The target is dynein light chain from Trichuris.

Target sequence: MPQYANEHDVVALVFWVTNYKPTVELSEMDDEGQNLAIDLAIEALNKQMTERNVAAEIKRGFDNFYGGKWQCIVGREFSSHFDHEPNCFIYYFIGKYAILLWR

Starting nanobody, numbered sequentially along the chain: QLQLVESGGGLVQAGGSMRLSCAASGTIDDYVMGWHRQAPGKQRELVAKIYSTYIRYDDSVKGRFTISRDNTKNTVYLQMNSLKVEDTAVYYCAAIDIYSSDNDYWGQGTQVTVSS

This is the structural model for those sequences.
């Protein structure tokens, strides 16, 4: 599976996820963290379709790689309010799925 | 059951270099591979970890140590440069499935001793 890159890699990205275009809406996270968050979400969506299981896999991946106790919400429409650690927040979309990931 | 075997440790002078290897008994593709170390009387601490192309280092070794992997050999390496006496420890290879909340897999360790 090719790593997510800029929009010029659209052919490879479309091959992997027909409706799974990644869009980072807001981030307090470096590029490597953003890319890992996207990679984990796409992998989870390709294997499991329930939003709960996708959130669990993303959270576990971040716990295992970055440490700490990450939190993750996957859904289509939600409101939220929370505090987070510096550099530990991303709000992004994989296609229609909205994803919040923070610590 | 993933089994991990470290090698390459030994005695080295301060300022010197050493390369550790960790051979895994199976594919490491889905694992966060890492190096941890434990000095006598101290707690085990993370040194470096790698998953796919994603790498993190403890601040105490950043710029001096480099972690890498060779998936065709199921092997992870730790290149240690500019070694200091405080780097003296038993170094352990560890693996955790990126998606799992289960227990880690650990090697038996290799001793690194840095003399002044």
């Amino acid at each position: 599976m090719p790593q997510y890159a800029n929009e010029h890699d659209v052919v490879a990205l479309v091959f992997w996820v027909t409706n799974y275009k990644p869009t980072v809406e807001l981030s307090e996270m470096d590029d490597e963290g953003q890319n890992l968050a996207i990679d984990l979400a796409i992998e989870a969506l390709n294997k499991q379709m329930t939003e709960r299981n996708v959130a669990a896999e993303i959270k576990r991946g971040f716990d295992n790689f970055y440490g700490g106790k990450w939190q993750c919400i996957v859904g289509r429409e939600f409101s939220s309010h929370f505090d987070h650690e510096p550099n530990c927040f991303i709000y992004y979309f994989i296609g229609k799925y909205a994803i919040l990931l923070w610590r | 059951q993933l089994q991990l075997v470290e090698s390459g440790g030994g005695l080295v002078q301060a300022g010197g270099s050493m390369r550790l290897s960790c051979a895994a008994s199976g594919t490491i593709d889905d694992y966060v591979m890492g190096w941890h170390r434990q000095a006598p009387g101290k707690q085990r601490e993370l040194v470096a970890k790698i998953y796919s192309t994603y790498i993190r280092y403890d601040d105490s070794v950043k710029g001096r140590f480099t972690i890498s992997r060779d998936n065709t050999k199921n092997t992870v390496y730790l290149q240690m440069n500019s070694l200091k006496v405080e780097d003296t420890a038993v170094y352990y290879c560890a693996a955790i499935d990126i998606y799992s909340s289960d227990n880690d897999y650990w090697g038996q360790g290799t001793q690194v001793t840095v003399s002044s």

All structures and binding changes here are computed predictions, not experimental observations.

## Design 1: T53Y/I98H

Is T53Y/I98H better than, worse than or tied with the starting nanobody, our first reference?

Prediction: Far worse. In the reference, binder Thr53 makes no lasting contact, while Ile98 rests against target Gly61 and forms backbone hydrogen bonds with Gly61 and Asn64. The variant cannot be placed reliably on the target. Disturbing Ile98 is a plausible cause, but neither mutation is tested alone.

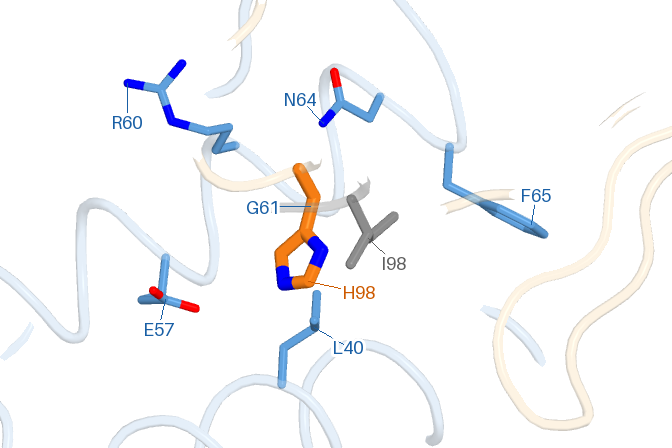
I98H with the old side chain in gray, the new in orange, and target residues including Gly61, Asn64 and Phe65 in blue. The close-ups each come from a single predicted structure, whose polar contacts are dashed; the description keeps to bonds found in a majority of the models.

## Design 2: I96F/S100Q

A quick check on I96F/S100Q: gain, loss or wash?

Prediction: A large loss. Binder Ile96 lies against target Asn64, and the backbone of binder Ser100 hydrogen-bonds to the same residue. Two larger side chains may crowd this spot, though the modelled complex is too uncertain to show it.

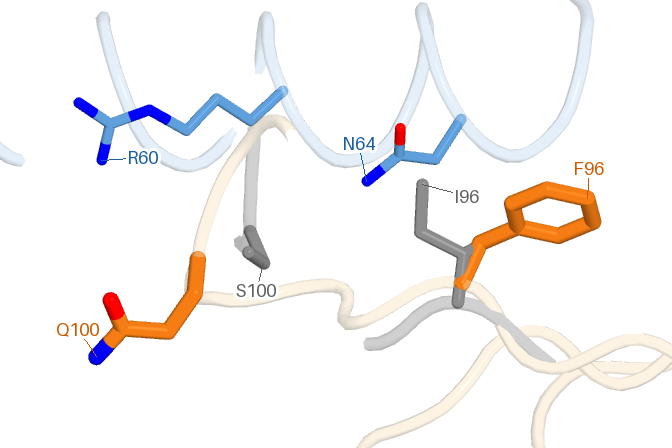
I96F/S100Q beside target Arg60 and Asn64.

## Design 3: Y54N/Y99F

Would Y54N/Y99F be preferred over the reference for engaging the target?

Prediction: No, the reference is expected to bind far better. Binder Tyr54 contacts target Glu32, Asn35, Leu36 and Phe65, hydrogen-bonding to Asp39 and the helix backbone. Binder Tyr99 leans on target Glu57. No dependable arrangement emerges for the variant. Phenylalanine keeps a ring at 99, so losing the well-connected ring at 54 seems the likelier problem.

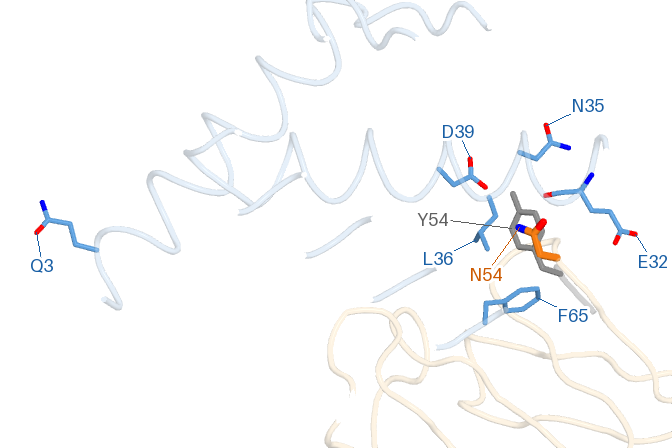
Y54N among target Glu32, Asn35, Leu36, Asp39 and Phe65.

## Design 4: S52K/D102S

Which label fits S52K/D102S: better, worse or tie?

Prediction: Better, and this becomes the reference. Binder Ser52 has no steady partner, whereas the longer, positive Lys52 forms a salt bridge with target Glu43. Binder Tyr99 also gains a hydrogen bond to Glu43. Position 102 makes no stable contact either way, although removing its negative charge may also help near an acidic surface.

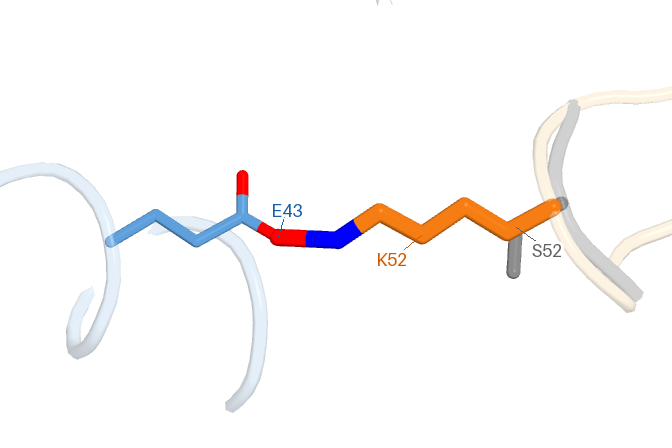
S52K beside target Glu43.

## Design 5: I55D/I98S

Is I55D/I98S a gain, a loss or a wash?

Prediction: A large loss, with no trustworthy placement of the binder. Its Ile55 only grazes target Glu32 and Phe65, but aspartate could bring like charges together near Glu32. Serine at binder position 98 removes much of the nonpolar bulk that covers target Gly61. Either mutation could be responsible.

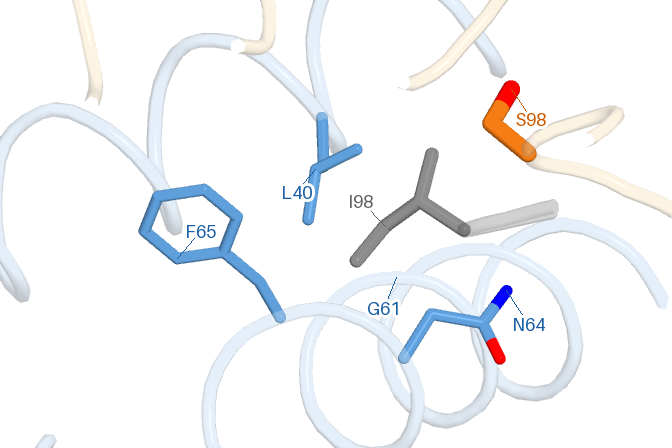
I98S with target Leu40, Gly61, Asn64 and Phe65.

## Design 6: I98L/S100N

Should I98L/S100N engage the target better than the reference does?

Prediction: No, its computed binding is far worse. Binder Leu98 still meets target Gly61, but the backbone hydrogen bonds from binder positions 97, 98 and 100 to target Asn64 disappear, as does the one to Gly61. Binder Tyr99 switches its hydrogen bond from target Glu43 to Lys47. These modest mutations together seem to shift the binder's CDR3 loop.

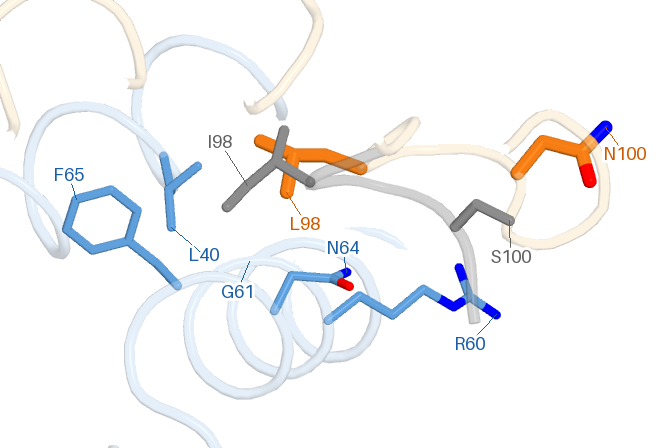
I98L/S100N near target Arg60, Gly61 and Asn64.

## Design 7: D30G/Y99I

How would you tag D30G/Y99I: better, worse or tie?

Prediction: Better, so both mutations join the reference. Binder Ile99 keeps the contact with target Glu57 but gives up tyrosine's hydrogen bond to Glu43. Binder Lys52 now pairs with target Asp39 as well as Glu43. Binder position 30 has no steady contact before or after. The added salt bridge and reduced negative charge may both contribute.

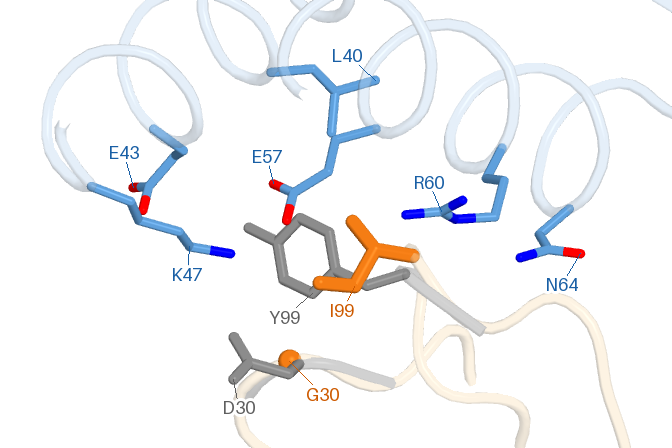
D30G/Y99I with target residues including Glu43, Glu57 and Arg60.

## Design 8: I98L/S101N

What does I98L/S101N bring: gain, loss or wash?

Prediction: A large loss. Binder position 101 only brushes target Arg60 with either side chain. Binder Leu98 touches target Gly61 and Asn64, yet the backbone hydrogen bonds from binder positions 97, 98 and 100 vanish again. The repetition points to I98L: isoleucine branches closer to the backbone than leucine and may hold the loop in shape.

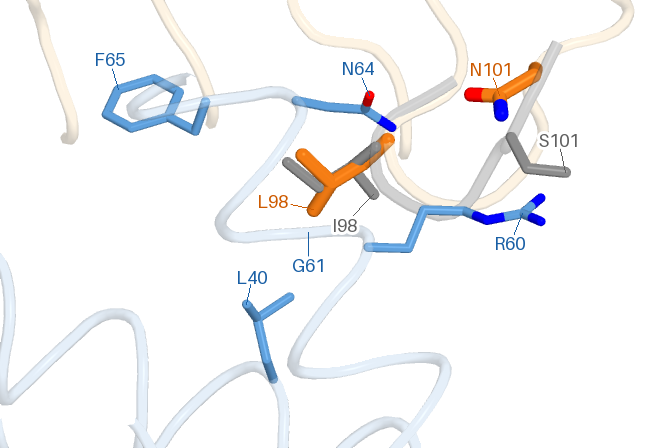
I98L/S101N alongside target Arg60, Gly61 and Asn64.

## Design 9: V32E/Y54H

Would you choose V32E/Y54H over the reference?

Prediction: No, the reference binds far better in the model. Binder Val32 sits against target Phe65, which the charged glutamate scarcely contacts. Binder His54 still hydrogen-bonds to target Asp39 but loses tyrosine's contact with target Glu32 and its bond to the Asn35 backbone. Elsewhere, binder Lys52 releases target Asp39, and binder Ile96 and Asp97 release target Asn64.

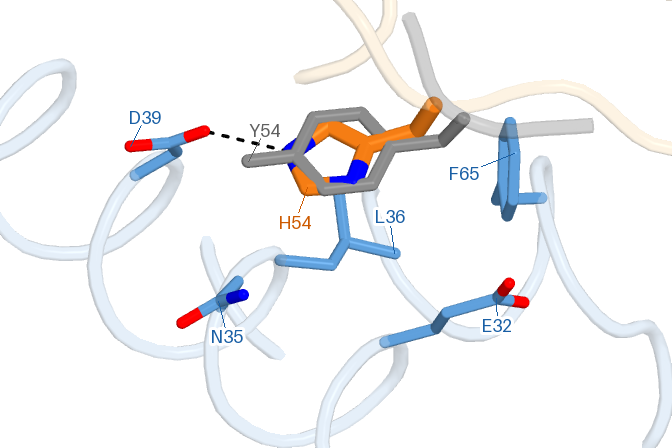
Y54H among target Glu32, Asn35, Leu36, Asp39 and Phe65.

## Design 10: K52R/S101T

Better, worse or tie for K52R/S101T?

Prediction: About a tie, and the reference stays. Binder Arg52 keeps the salt bridge to target Asp39 but not the one to Glu43, while binder Thr101 meets target Arg60 more fully than serine does. The changes may offset each other, or each may matter little as long as position 52 stays positive.

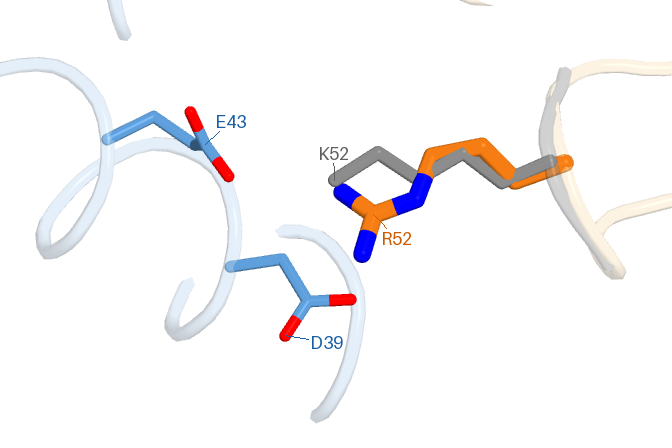
K52R beside target Asp39 and Glu43.

## Design 11: K52S/S100M

A quick check on K52S/S100M: gain, loss or wash?

Prediction: A loss. Returning binder position 52 to serine removes the salt bridges to target Asp39 and Glu43. Binder Met100 only skims target Asn64, lacking the backbone hydrogen bond that serine makes, and binder Lys49 loses its bond to the Asn64 backbone. Both patches probably share the cost.

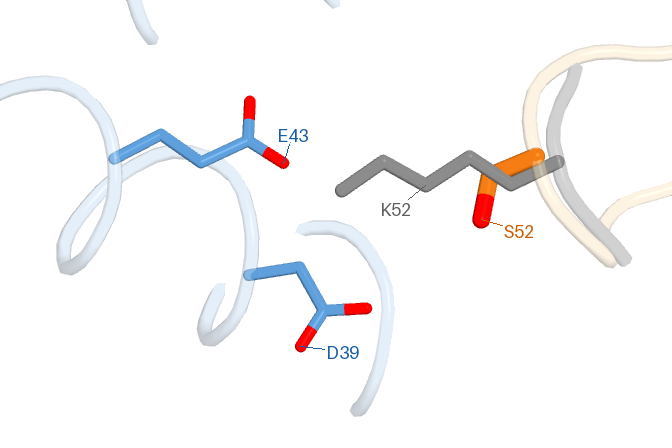
K52S beside target Asp39 and Glu43.

## Design 12: D97L/I99S

Would D97L/I99S be preferred over the reference?

Prediction: Yes, it is expected to bind better and becomes the reference. Where binder Ile99 simply touches target Glu57, Ser99 adds hydrogen bonds to its side chain and backbone, as suits a small hydroxyl group. Binder Leu97 retains the bond to target Asn64, which uses the binder's backbone and needs no aspartate. Binder Arg56 replaces Lys49 in bonding to the backbone of target Phe65. The new bonds and the removed negative charge could both help.

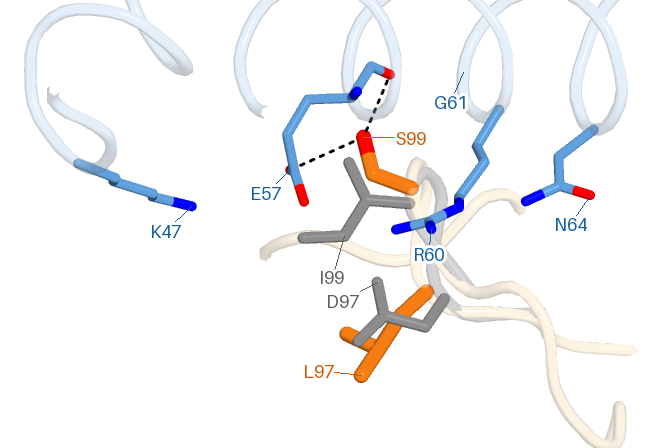
D97L/I99S with target Glu57, Arg60, Gly61 and Asn64.

## Design 13: K52N/Y54L

Where does K52N/Y54L land: better, worse or tie?

Prediction: Worse. The binder's neutral Asn52 cannot form the salt bridges to target Asp39 and Glu43. Binder Leu54 preserves contact with target Glu32, Leu36 and Phe65 but lacks tyrosine's hydrogen bonds to Asn35 and Asp39. Nonpolar contact apparently cannot replace these polar links.

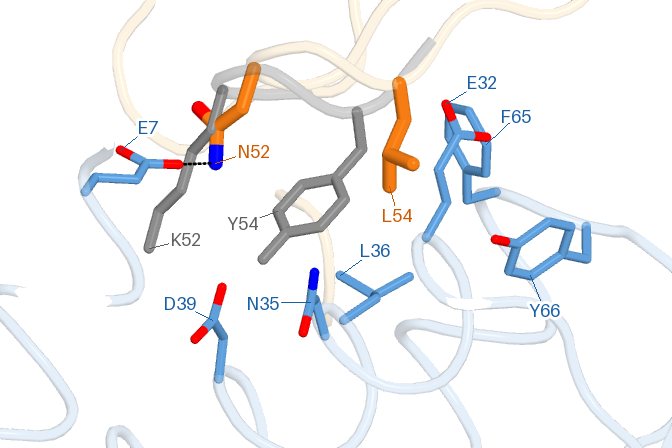
K52N/Y54L with target residues including Asn35, Leu36, Asp39 and Phe65.

## Design 14: I50E/I98S

Does I50E/I98S give a gain, a loss or a wash?

Prediction: A large loss. Binder Glu50 loses isoleucine's faint contact with target Phe65. Binder Ser98 makes a backbone hydrogen bond with target Gly61 but no longer nestles against it or bonds to Asn64. Binder Val32 also leaves target Phe65, and binder Lys52 leaves target Asp39, suggesting a disturbance that spreads across the interface.

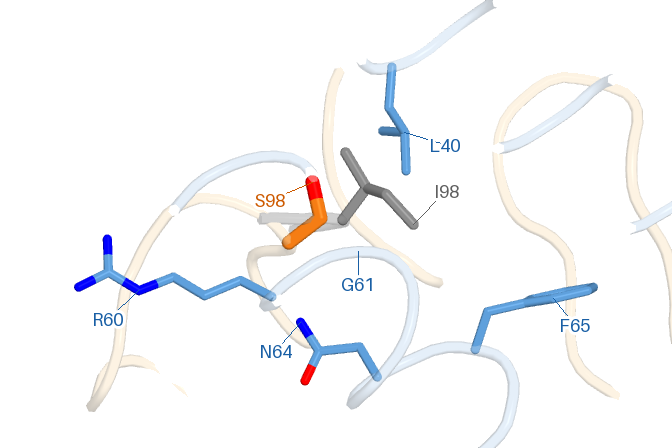
I98S near target Leu40, Gly61, Asn64 and Phe65.

## Design 15: K49W/S99N

Is K49W/S99N preferable to the reference for engaging the target?

Prediction: No, the reference is computed to bind far better. Binder Lys49 lies along target Phe65 and bonds to the Asn64 backbone, while binder Ser99 bonds to target Glu57. Tryptophan may be too bulky, and asparagine may not reproduce serine's geometry, but the variant's position is too uncertain to tell.

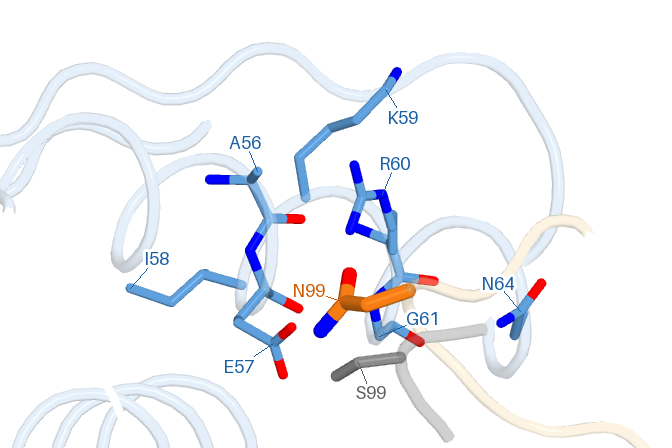
S99N, overlaid on the reference's pose, with target residues including Glu57, Arg60 and Gly61.

## Design 16: V32T/S101M

Which tag suits V32T/S101M: better, worse or tie?

Prediction: Far worse. Binder Thr32 trades valine's nonpolar contact with target Phe65 for a hydrogen bond to Asn64, while binder Ile98 and Ser100 lose their backbone bonds to that asparagine. Binder Met101 contacts target Arg60, as serine does. The new hydroxyl may compete with the loop for Asn64, though methionine could also contribute.

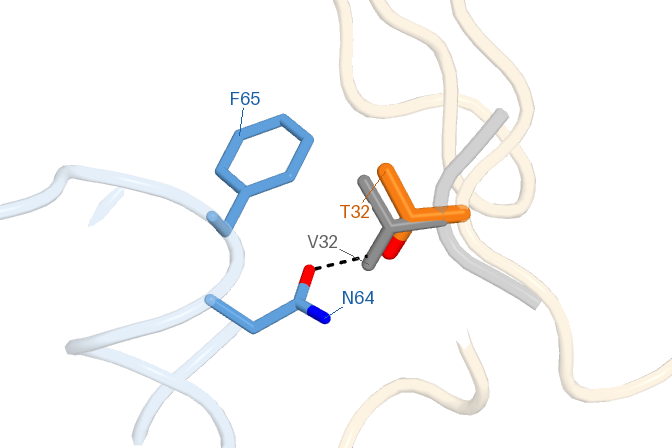
V32T beside target Asn64 and Phe65.

## What the target wants

The best overall is design 12, which carries D30G/S52K/D97L/Y99S/D102S and is predicted to bind far better than the start.

Its sequence: QLQLVESGGGLVQAGGSMRLSCAASGTIDGYVMGWHRQAPGKQRELVAKIYKTYIRYDDSVKGRFTISRDNTKNTVYLQMNSLKVEDTAVYYCAAILISSSSNDYWGQGTQVTVSS

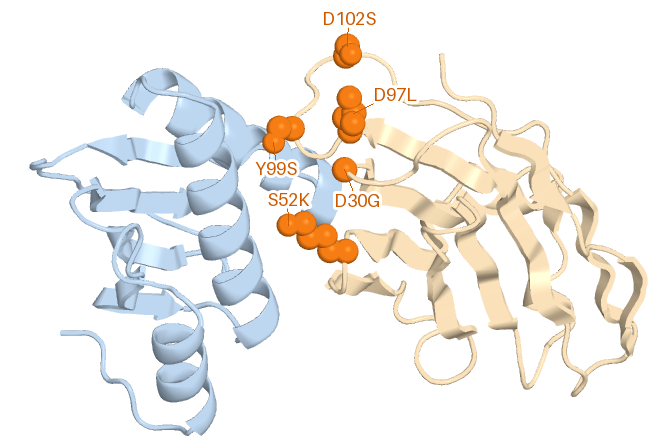
The whole final complex, with the target pale blue, the binder pale orange and side chains that differ from the start as orange spheres.

Because the mutations come in pairs, preferences at single positions are inferences. In CDR2, the predictions favor a positive side chain at binder position 52, facing target Asp39 and Glu43, and tyrosine at binder position 54, combining a broad ring with hydrogen bonding. Binder Val32, Lys49, Tyr51 and Arg56 complete the cover over target Phe65.

In CDR3, they favor keeping Ile96, Ile98 and the small Ser100, in a loop whose backbone bonds to target Asn64. Serine at binder position 99 suits target Glu57. Every improvement also removes a binder aspartate, consistent with an acidic site.

The predictions argue against new acidic residues, polar replacements for binder Val32, extra bulk at binder positions 49, 96 and 100, and replacing Ile98, even with leucine.